# Tuning a minibinder against MraZ

The target is the transcriptional regulator MraZ from Methylocella silvestris.

Target sequence: MDGYVSHYTNKLDAKGRVSIPAPFRAVLVRDGFDGLYVHPSIDQEALDCGGHALLREIDGLLSGLSPYSEERDLFSTALIGTSEILKVDSEGRTILTETLKSYAGITGEVTFVGHGHKFQIWEPGRFRAHLEEARNRVRDLRRQLSARHAAPDAPPLRSHGARE

Starting binder: MSEEEYAKLLLKLARIVLFYFVMNVKTKEEFKRKLKKLERVVLRAANMSKEDRKELERMMRKAMKAWEERQKALSQ

Structure prediction before any mutation:
């Protein structure tokens, strides 16, 4: 298992620390990055976290913008300016900055979510809403595909006669 | 990458820029100037659909409101 998978919910302690799940810490150790790289997710109001693999993804993203362009300068400045390399203590705990907590809406609990080469940190209510939204979109797509399958140019499997 | 895909990417990145402005810009005049710059840069870099332009406008309005609320919180 070479990636971040599954999800885990932990509380912030009295000092604002949160424990990184042991399976995720093991992946980070194998990655070899010293500390934890964290930036605001571009897709969701959550945090992207990881090591060298995540940094390579971000470099690739920014490299897709025109060299020396205003947009590359602007977006690189903002992304770097909201990113952190967080310390991870000997017990696997880290402290999220106020900026990062504000972006993700984190106040008390966090959900760690595996995402393959990276993991995310979410506010738990936002994550539950995100999952429900995703399930609803999948359900709607299945309904649309079922309707198309029954459409005039797709005869029923039980019948050999065309209905269309 | 298609023009539509590039426009969507720039909108996603604009979210991060807007958040950076909310957290770092100290005056309303500078915030408005930064918003206009972001809009100009994004619209020049991509041929955005009417829907994408409306979304950028919504994001900028939301960011101004968030900035104003943050300034009030800092003064308390």
């Amino acid at each position: 298992m070479d990636g971040y998978v599954s999800h885990y919910t932990n509380k912030l302690d009295a000092k604002g620390r949160v424990s990184i799940p042991a399976p995720f810490r093991a992946v980070l150790v194998r990655d070899g990055f010293d500390g934890l790289y964290v930036h605001p997710s571009i897709d969701q109001e959550a945090l992207d976290c990881g090591g060298h693999a995540l940094l390579r993804e971000i470099d690739g993203l920014l490299s897709g913008l025109s060299p020396y362009s205003e947009e590359r300068d602007l977006f690189s400045t903002a992304l770097i300016g909201t990113s952190e390399i967080l310390k991870v203590d000997s017990e696997g705990r880290t402290i999220l900055t106020e900026t990062l907590k504000s972006y993700a809406g984190i106040t008390g609990e966090v959900t760690f979510v595996g995402h393959g080469h990276k993991f995310q940190i979410w506010e738990p209510g936002r994550f539950r809403a995100h999952l429900e939204e995703a399930r609803n979109r999948v359900r709607d797509l299945r309904r649309q595909l079922s309707a198309r399958h029954a459409a005039p140019d797709a005869p029923p499997l039980r019948s050999h006669g065309a209905r269309e | 990458m298609s023009e539509e895909e590039y426009a969507k990417l720039l909108l996603k990145l604009a979210r991060i820029v807007l958040f950076y402005f909310v957290m770092n810009v100290k005056t309303k005049e500078e915030f408005k100037r930064k918003l206009k710059k972001l809009e100009r840069v994004v619209l020049r870099a991509a041929n955005m659909s009417k829907e994408d332009r409306k979304e950028l406008e919504r994001m900028m309005r939301k960011a101004m409101k968030a900035w104003e609320e943050r300034q009030k919180a800092l003064s308390q």

All structures and binding effects described here are computed estimates, and none has been checked by experiment.

Trial 1. What happens when the binder takes V to F at position 17, Y to M at 20 and F to D at 21? V17 meets target L74, F75 and A78, Y20 covers target A78, G81 and T82, and F21 grazes L74. Prediction: The ranking hardly moves, so the starting design remains the parent. F17 keeps the same neighbors, M20 loses G81, and D21 makes no lasting contact. This patch seems to accept different hydrophobic shapes.

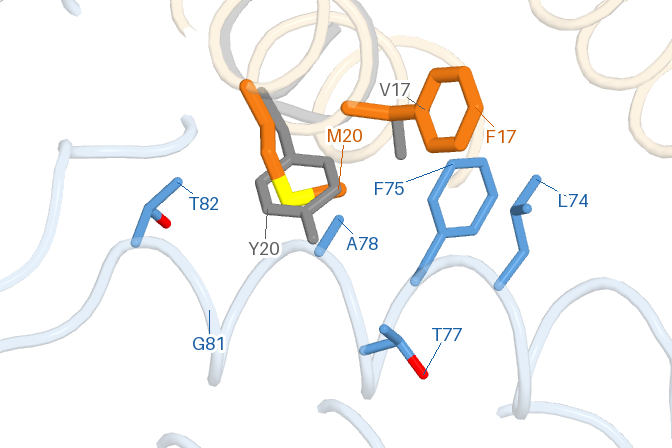
Y to M at 20 and V to F at 17, with old side chains gray, new ones orange, and target residues, including L74, F75, A78 and T82, blue. Dashes in these pictures mark polar contacts in a single prediction; the description keeps to bonds found in a majority of the models.

Trial 2. How does the binder's second helix respond to R to Y at position 40, V to K at 41 and A to H at 45? R40 forms a salt bridge with target E70, V41 rests against target E70, E71 and L74, and A45 touches E71. Prediction: The design falls far behind the parent. The binder shifts, K41 pairs with target D73, and Y40 and H45 hold no contact. The new charge pair apparently cannot replace the original fit.

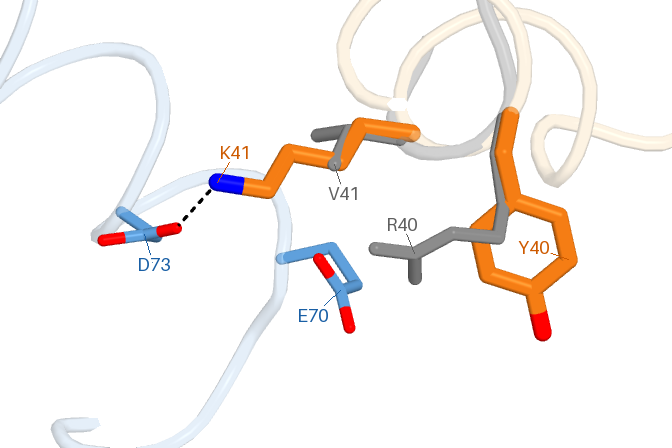
V to K at 41 and R to Y at 40 near target E70 and D73, with the old binder overlaid on the new pose.

Trial 3. What about I to V at position 16, where the isoleucine sits among target P40, I42, A78, L79 and Y103? Prediction: The swap is predicted to be harmless, and the parent stays. V16 keeps I42, A78 and L79, which suggests that a slightly smaller branched side chain fills enough of this hydrophobic site.

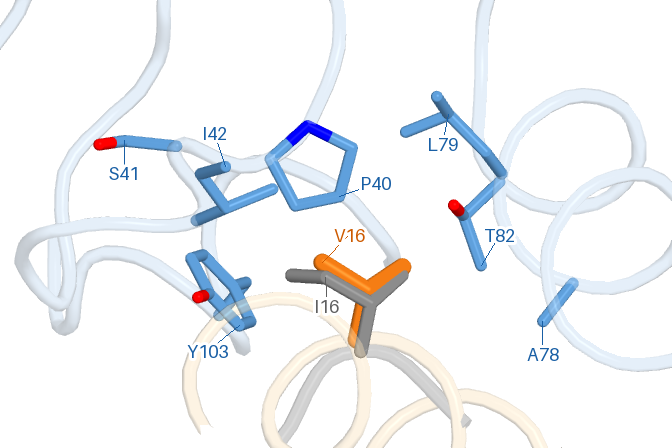
I to V at 16 among target P40, I42, A78, L79 and Y103.

Trial 4. What follows from K to H at position 12, R to N at 15 and F to M at 19? K12 touches target I42 and pairs with D43, R15 leans on target Y103, and F19 meets target T82, T99 and Y103. Prediction: The modelled interaction gets weaker. H12 trades the salt bridge for a hydrogen bond, N15 bonds to the I42 backbone, and M19 exchanges T99 for target P40. Losing the charges or the aromatic ring could be responsible.

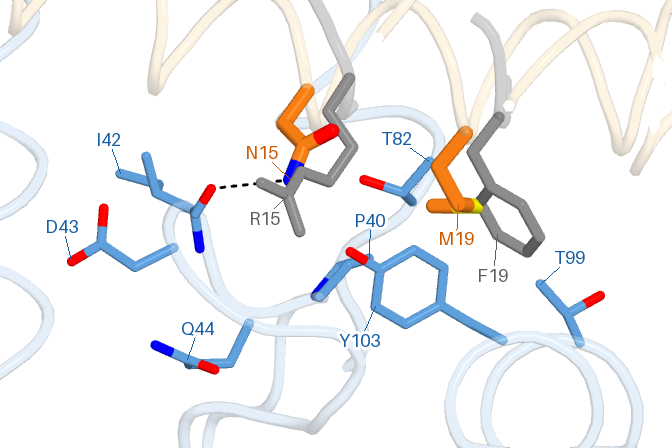
F to M at 19 and R to N at 15 beside target P40, I42, T82, T99 and Y103.

Trial 5. Does Y to S at position 20 matter, given that the ring lies across target A78, G81 and T82? Prediction: The design ranks level with the parent, which is retained. Serine only brushes T82, so the ring seems to contribute less than its contacts suggest.

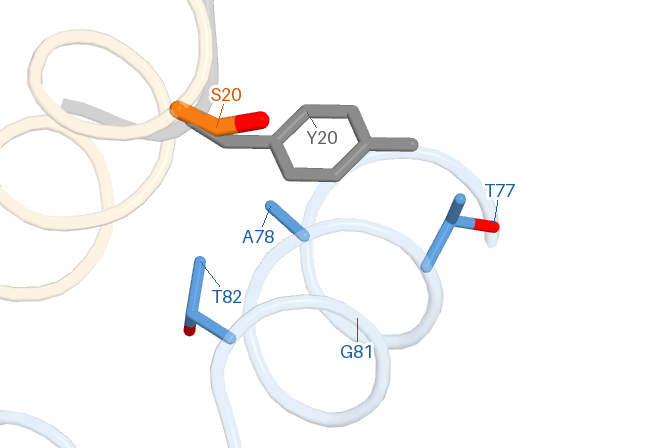
Y to S at 20 beside target T77, A78, G81 and T82.

Trial 6. How do L to Y at position 9 and F to M at 19 fare? L9 touches target L61, while F19 rests on target T82, T99 and Y103. Prediction: This variant is less likely to bind, by the model. Y9 hydrogen-bonds to the L61 backbone and meets target G64 and L65, and M19 again gives up T99 for P40. The methionine is a suspect because trial 4 shares it, though neither trial isolates it.

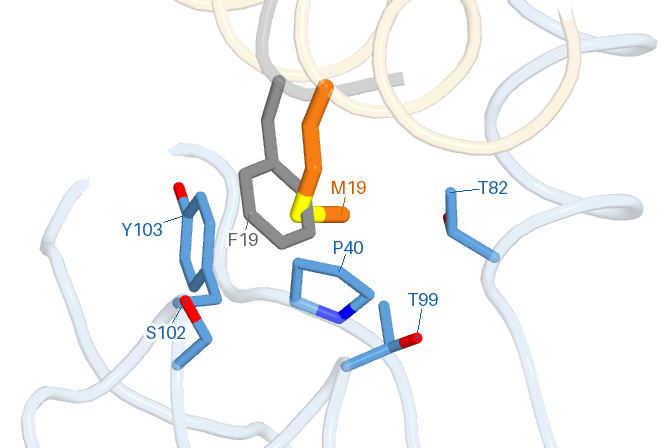
F to M at 19 near target P40, T82, T99 and Y103.

Trial 7. What comes of V to N at position 17, V to W at 41 and A to Y at 45? V17 faces target L74, F75 and A78, V41 meets target E70, E71 and L74, and A45 adjoins E71. Prediction: The design ranks far lower. The model cannot place the binder reliably, so there are no new contacts to read. A polar amide on a greasy patch, or large rings in a tight space, may disrupt the fit.

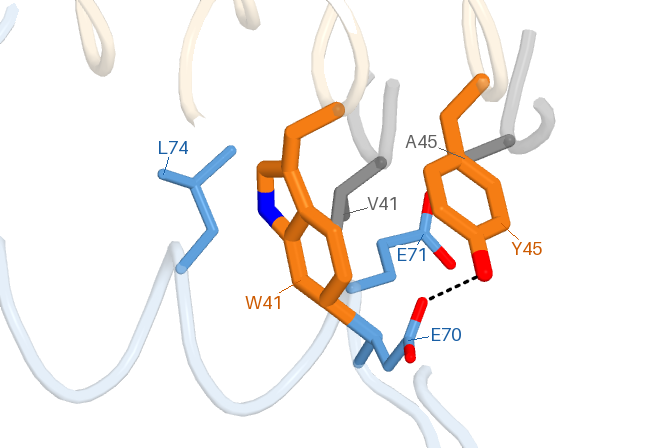
V to W at 41 and A to Y at 45, with target E70, E71 and L74.

Trial 8. What is the effect of M to Q at position 23, which touches target T99, and M to K at 60, which lies off the interface? Prediction: Modelled binding is essentially unchanged, and the parent stands. Q23 still reaches T99 and K60 stays clear of the target, so both positions appear to tolerate polar side chains.

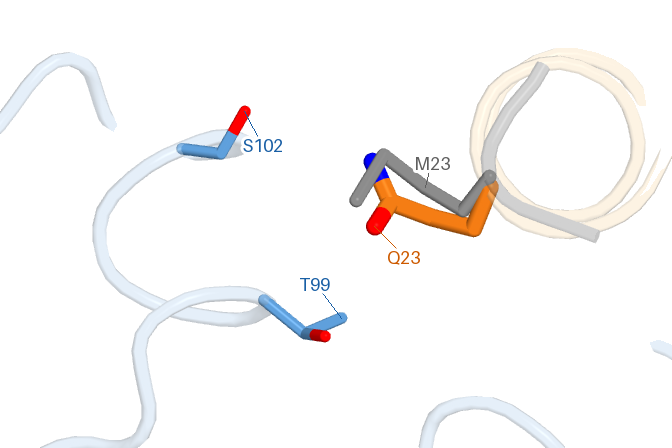
M to Q at 23 beside target T99 and S102.

Trial 9. Where do L to K at position 9 and V to I at 41 lead? L9 contacts target L61, and V41 contacts target E70, E71 and L74. Prediction: The result is roughly a tie, and neither swap is kept. K9 still meets L61, perhaps because lysine's hydrocarbon stem can stand in for leucine. I41 holds the glutamates but loses L74.

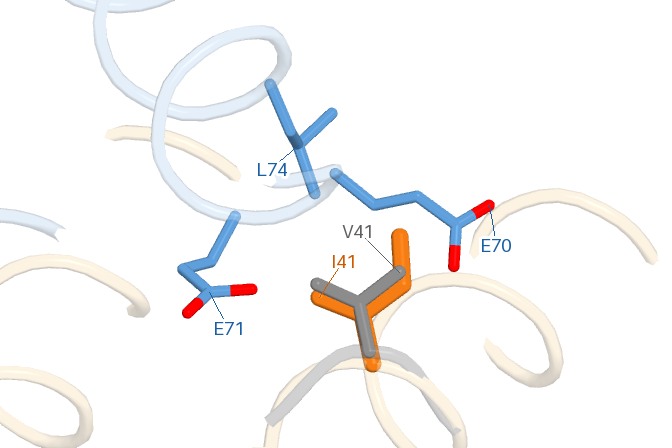
V to I at 41 against target E70, E71 and L74.

Trial 10. What if the swaps are L to V at position 13 and R to K at 15? L13 nestles among target I42, L65 and F75, and R15 lies against target Y103. Prediction: The pair is predicted to be harmful. V13 exchanges L65 for target L74, and K15 leaves Y103 for a salt bridge with target E45. Binder Y6 and L9 also lose target L65 and L61, so looser hydrophobic packing may outweigh the new bridge.

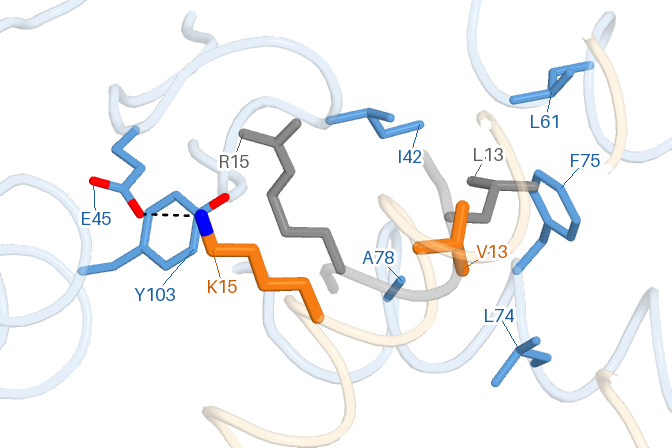
L to V at 13 and R to K at 15, with target I42, E45, L74, F75 and Y103.

Trial 11. How does the design do with V to A at position 17, K to E at 28 and V to I at 41? V17 touches target L74, F75 and A78, K28 has no regular partner, and V41 meets target E70, E71 and L74. Prediction: It comes out ahead and becomes the parent, carrying all three swaps. A17 keeps only F75, E28 stays free, and I41 retains valine's neighbors. Binder L38 now reaches L74 and F75, possibly because alanine leaves room, but no single swap can take the credit.

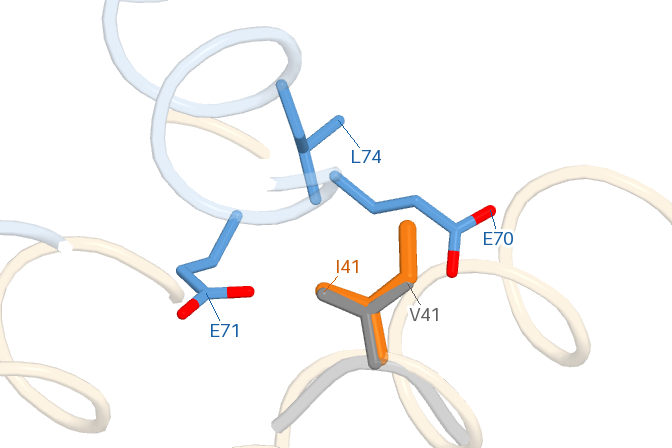
V to I at 41 beside target E70, E71 and L74.

Trial 12. What do L to Y at position 10 and F to Y at 19 bring? L10 rests on target F75, and F19 on target T82, T99 and Y103. Prediction: The modelled interaction gets much weaker. Y10 adds target L65 and a hydrogen bond to E71, while Y19 gains target P40 and I42 but loses T99. Binder K12 leaves target D43 for E57, hinting that the larger side chains disturb the first helix's seating.

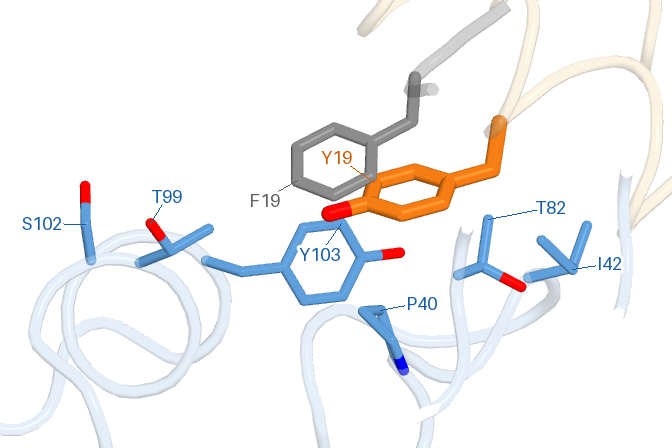
F to Y at 19 among target P40, I42, T82, T99 and Y103.

Trial 13. Do Y to F at position 20 and A to E at 73 change anything? Y20 now spans target T77, A78, G81 and T82, while binder A73 is outside the interface. Prediction: The swaps are about neutral and are not adopted. F20 keeps all but T77, and E73 finds no partner. As trial 5 suggests, tyrosine seems optional here.

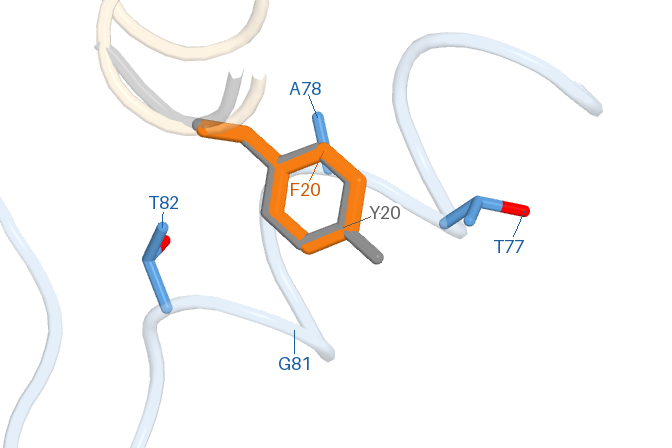
Y to F at 20 over target T77, A78, G81 and T82.

Trial 14. What results from L to W at position 10, Y to L at 20 and F to M at 21? L10 meets target F75, Y20 covers target T77, A78, G81 and T82, and F21 now leans on target L74. Prediction: Binding is far less likely, by the model, and no trustworthy arrangement emerges. Tryptophan's bulk is a plausible cause, since positions 20 and 21 tolerate other swaps and trial 12 also puts a ring at 10.

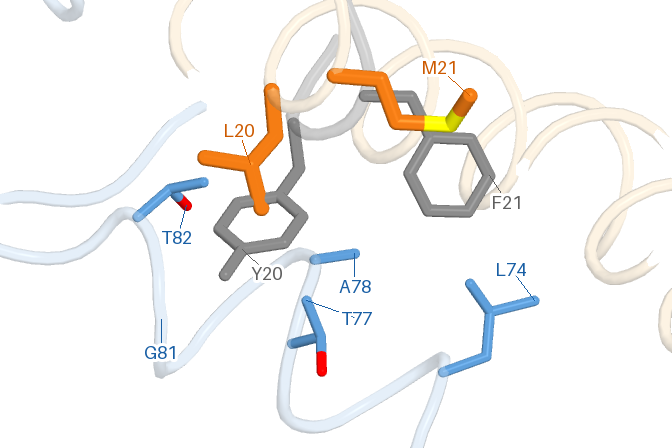
Y to L at 20 and F to M at 21, with target L74, T77, A78 and T82.

Trial 15. What does M to R at position 59 do, at a third-helix site with no stable target contact? Prediction: The design ranks higher and is the new parent. R59 does not engage the target either, so its contacts do not explain the gain. Elsewhere, binder Y6 bonds to the backbone of target S66, binder L10 and V42 reach target E71 and F75 respectively, and binder R44 loses its bridge to target E70.

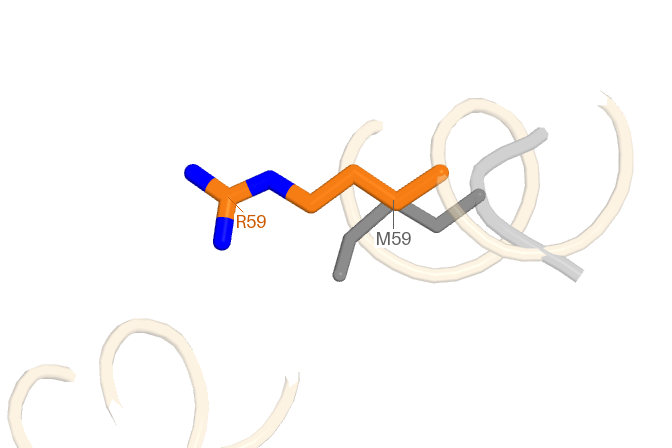
M to R at 59, with no target residue near enough to draw.

Trial 16. How do I to V at position 16 and R to K at 44 combine? I16 sits among target P40, I42, A78, L79 and Y103, and R44 now only skims target E70. Prediction: The design edges slightly ahead, and both swaps are kept. V16 retains P40, I42 and L79, K44 has no lasting contact, and binder L13 regains I42. Subtle repacking may help, although valine alone is neutral in trial 3.

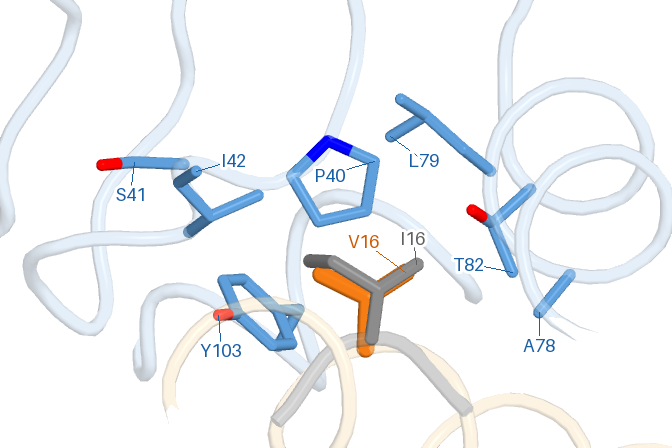
I to V at 16 surrounded by target P40, I42, A78, L79 and Y103.

The best design overall comes from trial 16 and ranks far above the start in the prediction. It carries V16, A17, E28, I41, K44 and R59.

Final binder: MSEEEYAKLLLKLARVALFYFVMNVKTEEEFKRKLKKLERIVLKAANMSKEDRKELERRMRKAMKAWEERQKALSQ

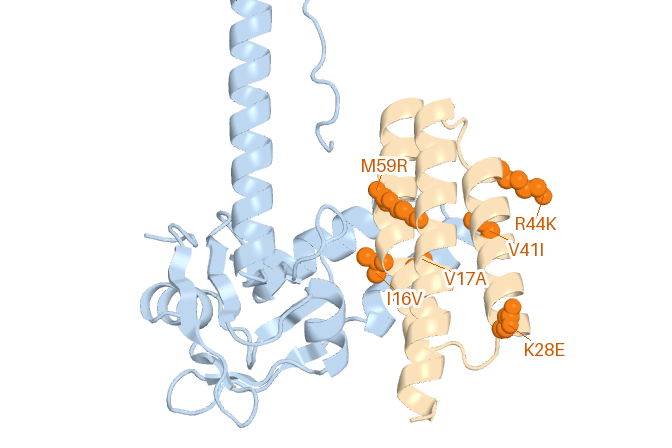
The final complex, with the target pale blue, the binder pale orange, and side chains that differ from the start as orange spheres.

For MraZ, the predictions favor a hydrophobic face on the binder's first helix, with moderately sized side chains at its center. That means leucines at 10 and 13 against target F75, valine or isoleucine at 16 by target P40, I42 and L79, and a nonpolar residue at 17, alanine in the best design. They also favor phenylalanine at 19, reaching target T99 and Y103, and lysine at 12, paired with target D43. On the second helix, binder L38, I41, V42 and a small A45 cover target E71, L74 and F75, while binder R40 pairs with target E70. Positions 20 and 23 are more forgiving, and arginine at 59 is predicted to help without a direct contact.

The predictions argue against large rings at 10 or 45, lysine or tryptophan at 41, asparagine at 17, a shorter side chain at 13, and replacing R15 or F19. Each of these warnings comes from combined swaps, so individual blame is uncertain. Several lower-ranked designs gain a hydrogen bond or salt bridge, which suggests that preserving the hydrophobic fit matters more here than adding a polar contact.